Interviewer: What is the target?

Designer: It is a RelE/ParE family toxin from a type II toxin-antitoxin system of Brevundimonas. The site combines a helical surface, including Arg12, Asp20 and Tyr34, with a strand running from Glu4 to Phe7.

Interviewer: The target sequence is MSFEIRFSVAARADQQRLLDFIGEKSPNAAEHAYSVLLDAFRQLTEFPLSGRSVGSSRVYVTRFGQGGYVIKYRVYDDVVLVSRIFHSRENWRR

The starting binder, a nanobody numbered sequentially along its chain, is QVQLVESGGGLVQVGGSLRLSCVVSGSVSSSYNIGWYRQAPGKRREMVADILSNGVTFYAGSVKGRFTISRDNAKKTSYLQMNNVKPEDTGVYYCRLIGERMYWGQGTQVTVSS

Modelled complex:
Amino acid sequence: MSFEIRFSVAARADQQRLLDFIGEKSPNAAEHAYSVLLDAFRQLTEFPLSGRSVGSSRVYVTRFGQGGYVIKYRVYDDVVLVSRIFHSRENWRR
Amino acid sequence: QVQLVESGGGLVQVGGSLRLSCVVSGSVSSSYNIGWYRQAPGKRREMVADILSNGVTFYAGSVKGRFTISRDNAKKTSYLQMNNVKPEDTGVYYCRLIGERMYWGQGTQVTVSS
């Protein structure tokens, strides 16, 4: 049974920022990065507890090139709420 | 509250063209991503094309150069122009919208005949 997924305003802005950044360097890399994020969202709807618990939130780490993306999310009821998305080299632990 | 209605599916010859439309009804902010997925029999649903709220587009490698996604925000509609279709393009095409929630349409059948 898949969970419903929702995205905060901040998470949607984070996704656009991250894809714009990599897309300025390489449009092909941006397409690959987008694919990685979509696969991560699908994984979280199927396995919502696969991320590591950090306080009241969870963190799901993807791999992409030399780093990856960090998806901060919460699980409640049958919902996965994505609150933030960072690159692994950003200061995301705050 | 948000509904997605696809149209324009049908039978198309190999090498032909087809245009799919997805009309968004209900209350949704303009800050949404919208795109198209497809599912062939026995396969997973796969992304075909996406257009983000800022206008940036993404395509699956298998359709790049042949399909073009667009959107008309005034009409709350997304279009998928499918050119030079191939047999492997056969499947059910689903519209998908991501705003604060993810919404799916009912799907429209595209069948590519030789």

How do we judge mutations in it?

Designer: We compare each variant with the template, the best design so far. All structures and outcomes are computed, and none has experimental confirmation.

Interviewer: Is the binder improved by p.Asn54Ala, in CDR2?

Designer: It appears not; predicted binding worsens. Asn54 rests against target Gln16 and hydrogen-bonds to target Asp20. Alanine only grazes Gln16 and has no side-chain donor, so the lost bond is a likely cause.

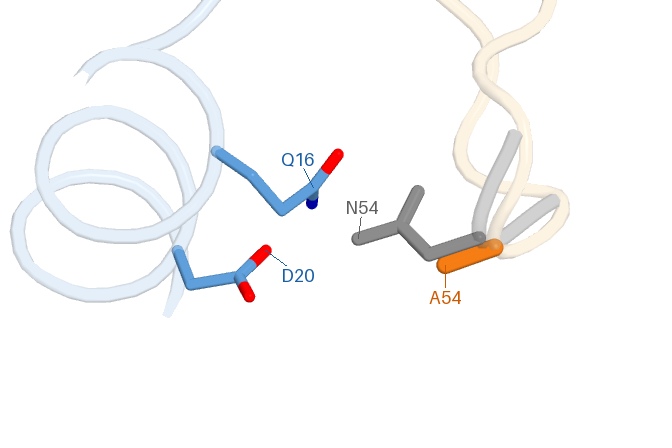
The p.Asn54Ala mutation beside target Gln16 and Asp20, with the old side chain gray, the new one orange and target residues blue. Here and below, any dashes link polar atoms that lie close in one sampled model; the discussion ignores those that don't recur across predictions.

Interviewer: Would a CDR2 variant with p.Asp50Leu, p.Leu52Ile and p.Val56Thr be preferred over the template?

Designer: No, the template is predicted to bind far better. Its Asp50 and Leu52 lie against target Tyr34, Asp50 also hydrogen-bonding to it, while Val56 skims target Asp20. The variant has no reliable placement, and the three effects cannot be separated.

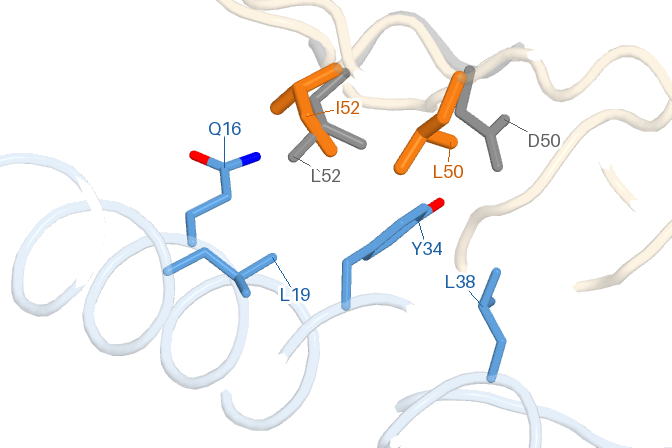
The p.Asp50Leu and p.Leu52Ile mutations, overlaid on the template's pose, near target Gln16, Leu19, Tyr34 and Leu38.

Interviewer: Should p.Asp50Val alone be considered a gain-of-binding variant?

Designer: No, it loses heavily in predicted binding, and its position on the target becomes uncertain. Like leucine, valine cannot accept a hydrogen bond from target Tyr34. I infer that this spot needs a polar partner for the tyrosine hydroxyl.

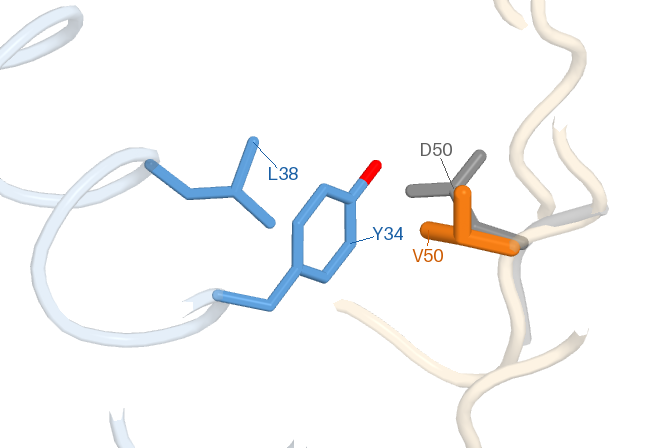
The p.Asp50Val mutation, overlaid on the template's pose, near target Tyr34 and Leu38.

Interviewer: Is p.Arg101Phe, in CDR3, affinity-enhancing, affinity-reducing or neutral?

Designer: Affinity-reducing, in the prediction. Arg101 forms a salt bridge with target Glu4 and leans on target Arg6 despite their like charges. Phenylalanine keeps the Arg6 contact and removes the repulsion, but losing the bridge apparently matters more.

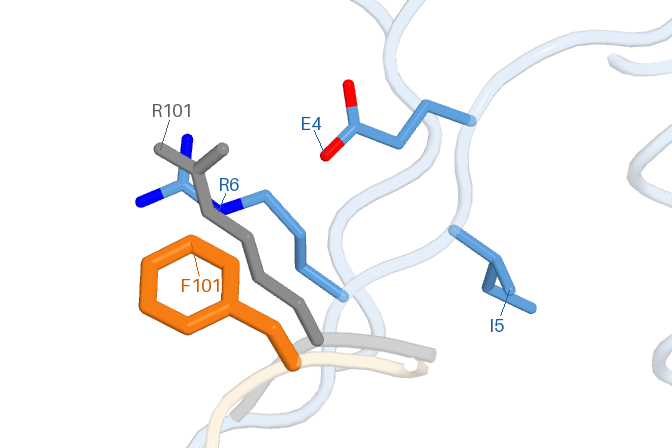
The p.Arg101Phe mutation beside target Glu4, Ile5 and Arg6.

Interviewer: Is a variant with p.Ser31Asp, p.Phe58Tyr and p.Glu100Asp better, worse or the same?

Designer: Better, as modelled, and it becomes the template. In CDR1, Ser31 hardly reaches target Arg12, whereas Asp31 forms a salt bridge with it. In CDR2, Tyr58 retains the phenylalanine's contacts with target Ala30, Glu31 and Tyr34, though not Leu19. In CDR3, Asp100 keeps the backbone hydrogen bond to target Phe7. The new bridge may help, but no mutation can take the credit alone.

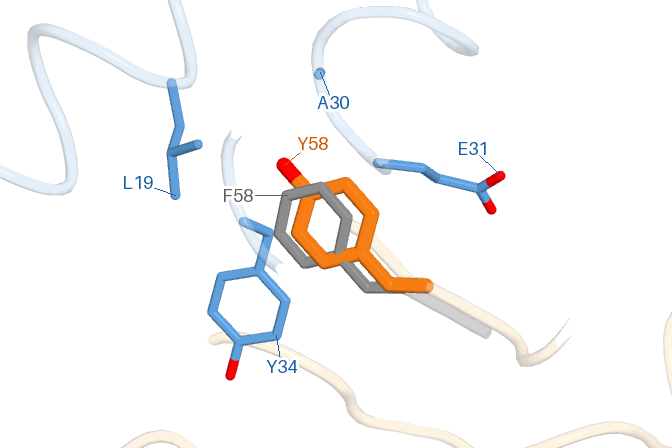
The p.Phe58Tyr mutation among target Leu19, Ala30, Glu31 and Tyr34.

Interviewer: With p.Asn33Thr, in CDR1, would the binder hold on more firmly?

Designer: No, about as firmly by prediction, so the template stays. A faint contact with target Gln15 gives way to an equally faint one with target Tyr34. The binder's framework Met47 also settles against Tyr34, without evident benefit.

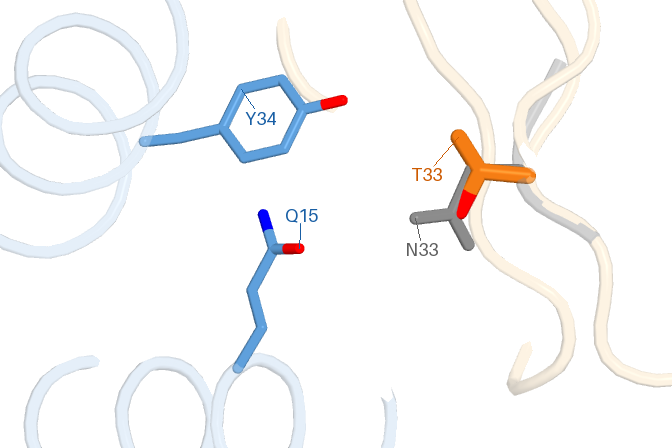
The p.Asn33Thr mutation near target Gln15 and Tyr34.

Interviewer: Does p.Arg101Trp improve the binder?

Designer: It seems not; computed binding weakens. The large ring lies against target Glu4, Arg6 and Val79, and binder Met102 gains a backbone hydrogen bond with target Ile5. Those additions apparently cannot make up for the missing salt bridge to Glu4.

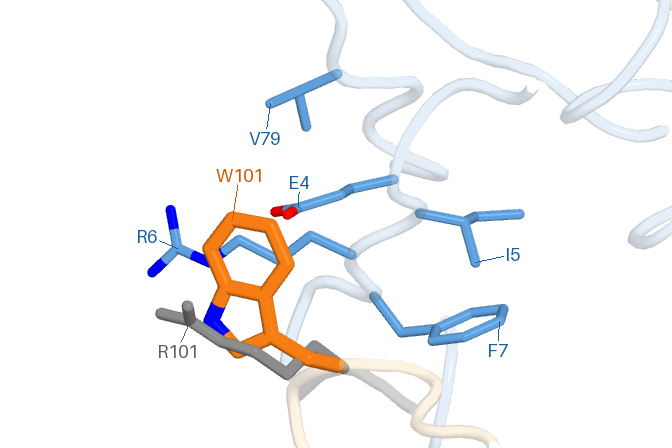
The p.Arg101Trp mutation with target Glu4, Ile5, Arg6, Phe7 and Val79.

Interviewer: Would you prefer p.Leu52Lys, p.Tyr59Asn and p.Arg101Phe together over the template?

Designer: No, the template is expected to bind far better, and the variant finds no dependable pose. A charge replaces the leucine against target Tyr34, Tyr59 is swapped where it brushes target Glu31, and the partner for target Glu4 goes. Phe101 is already unfavorable alone; the other two mutations' shares are unknown.

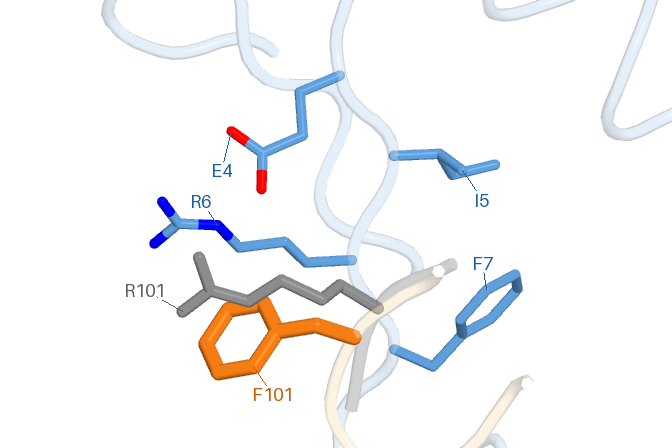
The p.Arg101Phe mutation, overlaid on the template's pose, beside target Glu4, Ile5, Arg6 and Phe7.

Interviewer: Does combining p.Leu52Gly, p.Asn54Thr and p.Gly99Ser gain binding?

Designer: No, the predicted loss is large. In CDR3, Ser99 makes a backbone hydrogen bond to target Arg12, which Gly99 only skims in this template. But Gly52 and Thr54 make no lasting contact, giving up target Tyr34, Gln16 and Asp20. That loosening of CDR2 plausibly dominates.

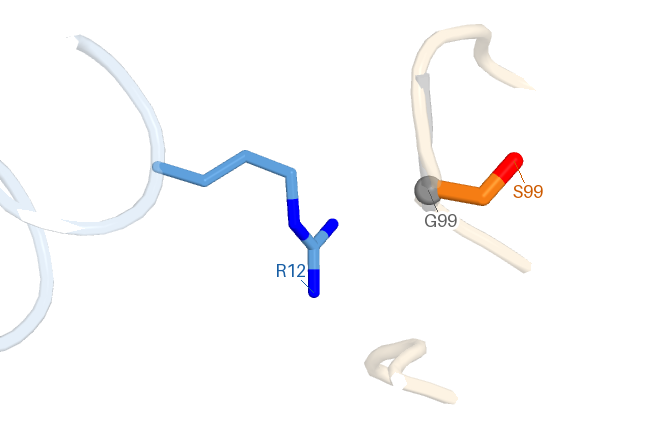
The p.Gly99Ser mutation beside target Arg12.

Interviewer: How would you classify a variant with p.Asp31Ser, p.Leu52Glu and p.Ile98Val?

Designer: Strongly affinity-reducing by computation, with no trustworthy pose. It removes the charge that pairs with target Arg12, puts an acid in place of the leucine on target Tyr34, and shortens the CDR3 side chain against target Phe7. Any of these could contribute.

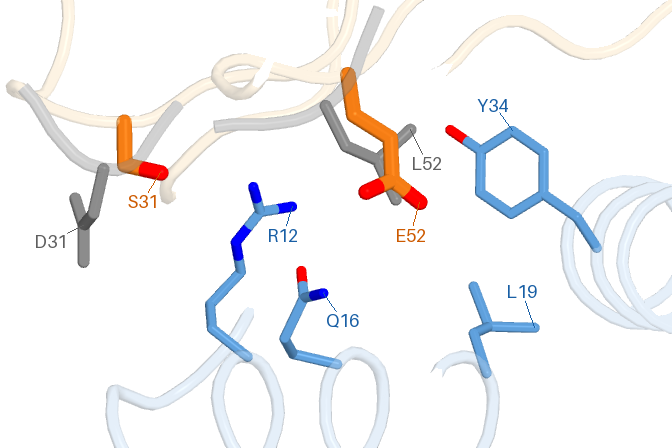
The p.Leu52Glu and p.Asp31Ser mutations with target Arg12, Gln16, Leu19 and Tyr34.

Interviewer: Are p.Ser53Lys, p.Ile98Leu and p.Asp100Ile together better, worse or the same?

Designer: Far worse, the model suggests, and the binder's placement is unresolved. In the template, Ser53 in CDR2 grazes target Gln16, Ile98 touches target Phe7, and Asp100 bonds to Phe7 through the backbone. Isoleucine could in principle keep that bond, so the contacts identify no single cause.

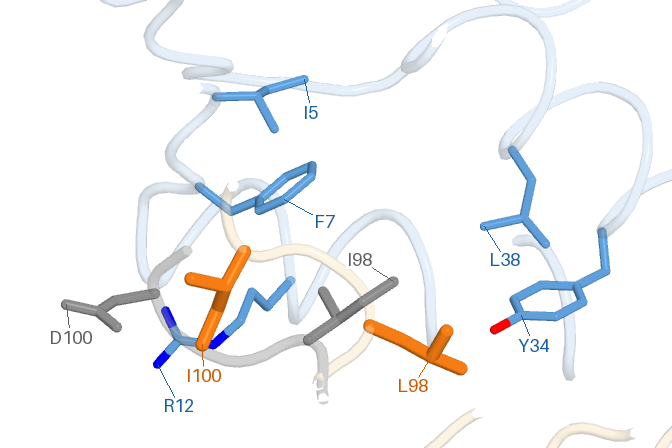
The p.Asp100Ile and p.Ile98Leu mutations, overlaid on the template's pose, near target Ile5, Phe7, Arg12, Tyr34 and Leu38.

Interviewer: Would p.Asn33Ser give a firmer hold?

Designer: No, a less firm one is predicted. Serine trades marginal contact with target Gln15 for marginal contact with target Tyr34, just as the neutral threonine does. These contacts don't explain the difference.

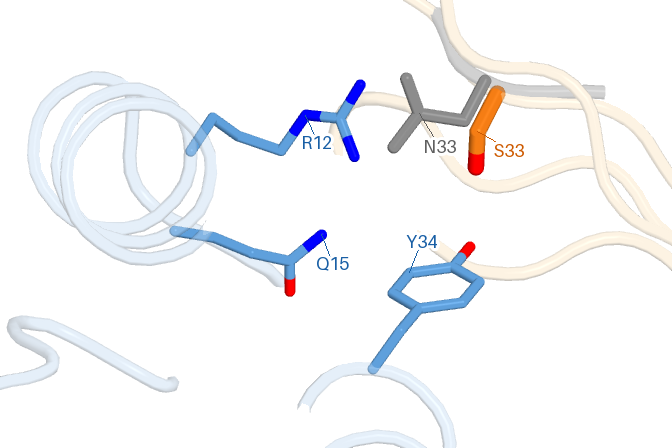
The p.Asn33Ser mutation near target Arg12, Gln15 and Tyr34.

Interviewer: Is the binder improved by p.Arg101Ser?

Designer: Apparently not; modelled binding declines. Serine hydrogen-bonds to the backbone of target Ile5, and the binder's framework Arg45 gains a backbone hydrogen bond to target Arg42. However, the Glu4 bridge and Arg6 contact on the target strand are gone, again suggesting that charge matters here.

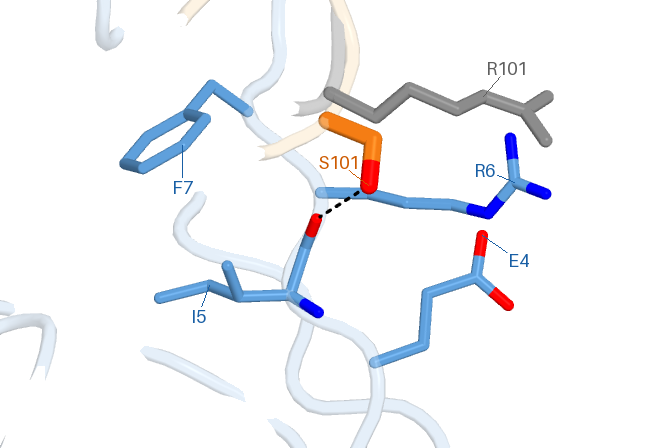
The p.Arg101Ser mutation beside target Glu4, Ile5, Arg6 and Phe7.

Interviewer: Would p.Val28Ile, p.Asp100Asn and p.Arg101Ser together be preferred?

Designer: No, the template binds better in the prediction. Position 28, in CDR1, has no stable contact either way, and Asn100 keeps the backbone bond to target Phe7. Ser101 now hydrogen-bonds to target Glu4 as well as Ile5, and the extra backbone bonds from binder Arg45 and Met102 appear. Even so, neutral bonds seem a poor substitute for the salt bridge.

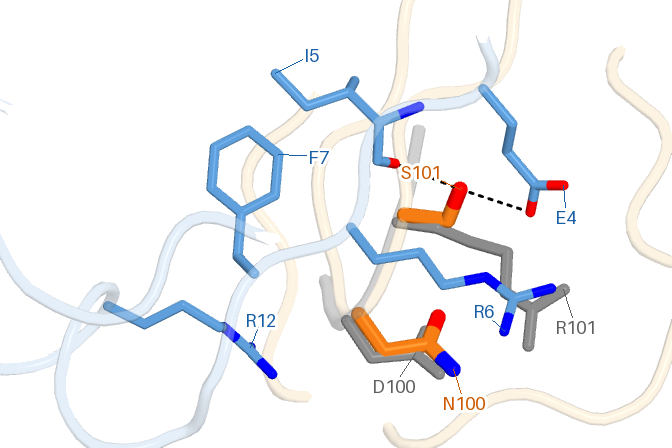
The p.Arg101Ser and p.Asp100Asn mutations with target Glu4, Ile5, Arg6, Phe7 and Arg12.

Interviewer: Should p.Arg101Lys count as a gain of binding?

Designer: No, it is predicted to be neutral, and the template stays. Lysine preserves the salt bridge with target Glu4 and the contact with like-charged target Arg6, while binder Met47 picks up target Tyr34. Since phenylalanine, tryptophan and serine all fall short, a long, positive side chain looks like the requirement.

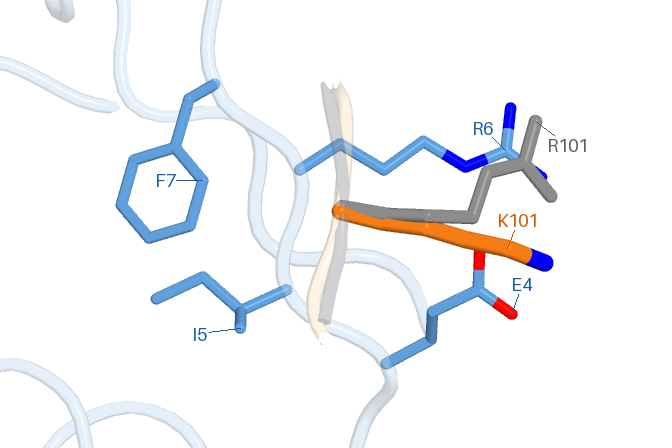
The p.Arg101Lys mutation beside target Glu4, Ile5, Arg6 and Phe7.

Interviewer: Is p.Ile98Met affinity-enhancing, affinity-reducing or neutral?

Designer: Affinity-enhancing, as computed, and it becomes the template. Isoleucine packs only against target Phe7, whereas methionine also reaches target Tyr34 and Leu38. Its longer, flexible chain probably fills the hydrophobic space between strand and helix better, although binder Met102 loses contact with target Ile5.

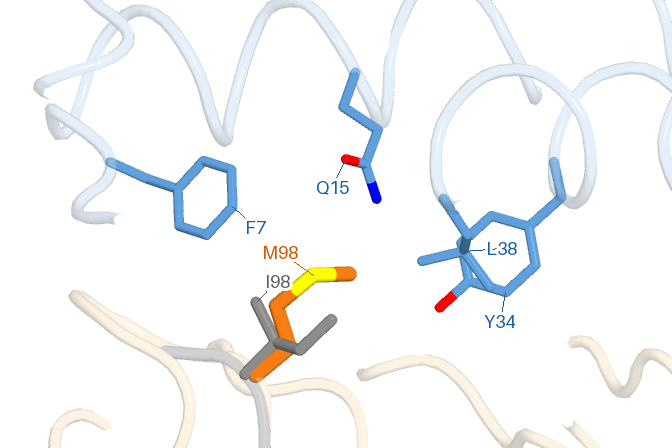
The p.Ile98Met mutation among target Phe7, Gln15, Tyr34 and Leu38.

Interviewer: Is p.Tyr58His better, worse or the same?

Designer: Worse, by prediction. Histidine still meets target Ala30 and Tyr34 and hydrogen-bonds to the backbone of target Leu19, but leaves target Glu31. Binder Tyr59 and Lys64 lose their bonds to that glutamate too, and Leu52 comes off Tyr34. New contacts with target Gln16, Leu38 and Asp39 seem not to compensate, so the larger ring may help seat CDR2.

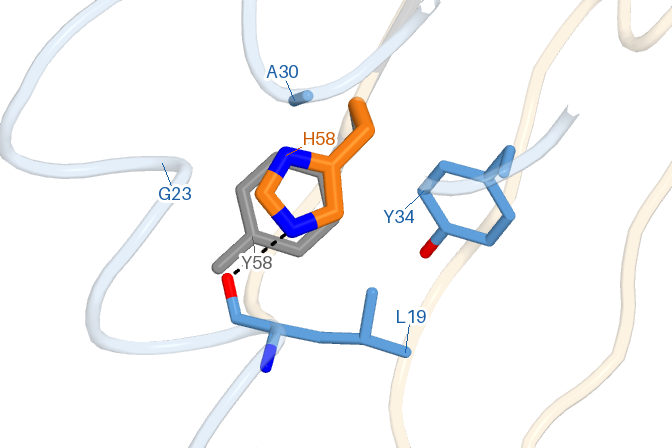
The p.Tyr58His mutation, with the old binder overlaid on the new pose, near target Leu19, Gly23, Ala30 and Tyr34.

Interviewer: With p.Asp31Phe, p.Leu52Tyr and p.Ser53Arg, would the binder hold on more firmly?

Designer: No, far less firmly in the model. Tyr52 touches target Gln16 as well as Tyr34, and binder Asn33 and Arg96 gain hydrogen bonds to Tyr34. But Phe31 and Arg53 find no steady partner, the bridge to target Arg12 disappears, and binder Met98 loses target Tyr34 and Leu38. Those losses may explain the drop, though no mutation is isolated.

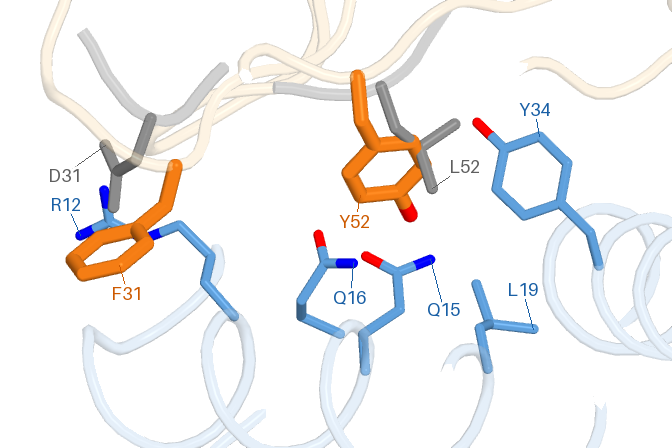
The p.Leu52Tyr and p.Asp31Phe mutations with target Arg12, Gln15, Gln16, Leu19 and Tyr34.

Interviewer: Which design is best overall?

Designer: The one carrying p.Ser31Asp, p.Phe58Tyr, p.Ile98Met and p.Glu100Asp. It is predicted to bind far better than the start, with a confidently modelled interface.

Its sequence is QVQLVESGGGLVQVGGSLRLSCVVSGSVSSDYNIGWYRQAPGKRREMVADILSNGVTYYAGSVKGRFTISRDNAKKTSYLQMNNVKPEDTGVYYCRLMGDRMYWGQGTQVTVSS

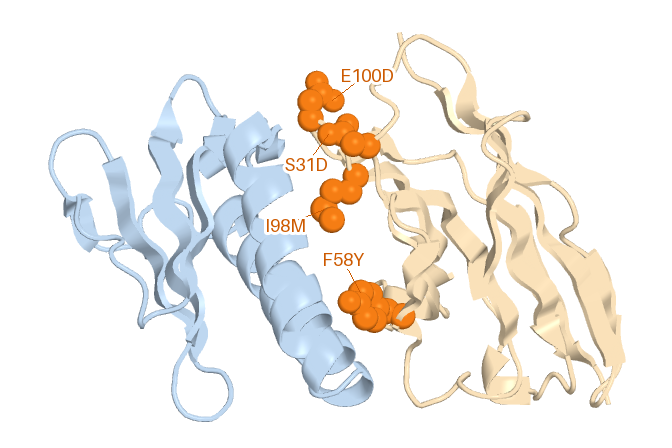
The whole final complex, with the target pale blue, the binder pale orange and side chains that differ from the start as orange spheres.

Interviewer: What does this target want from a binder?

Designer: The predictions favor surrounding target Tyr34 with a hydrogen-bond acceptor at binder position 50, leucine at 52, a large aromatic at 58 and methionine at 98, which also reaches target Phe7 and Leu38. Around these, they favor complementary polar groups: binder Arg101 or Lys101 for target Glu4, Asn54 for target Asp20, Lys64 for target Glu31, and probably Asp31 for target Arg12. Binder position 100 holds the target strand through its backbone.

They disfavor a hydrophobic residue at binder position 50, an uncharged one at 101, serine at 33, alanine at 54 and histidine at 58. Every variant replacing Leu52 also fares far worse, though always alongside other mutations. In these models, extra contacts do not pay when they come at the cost of an existing salt bridge.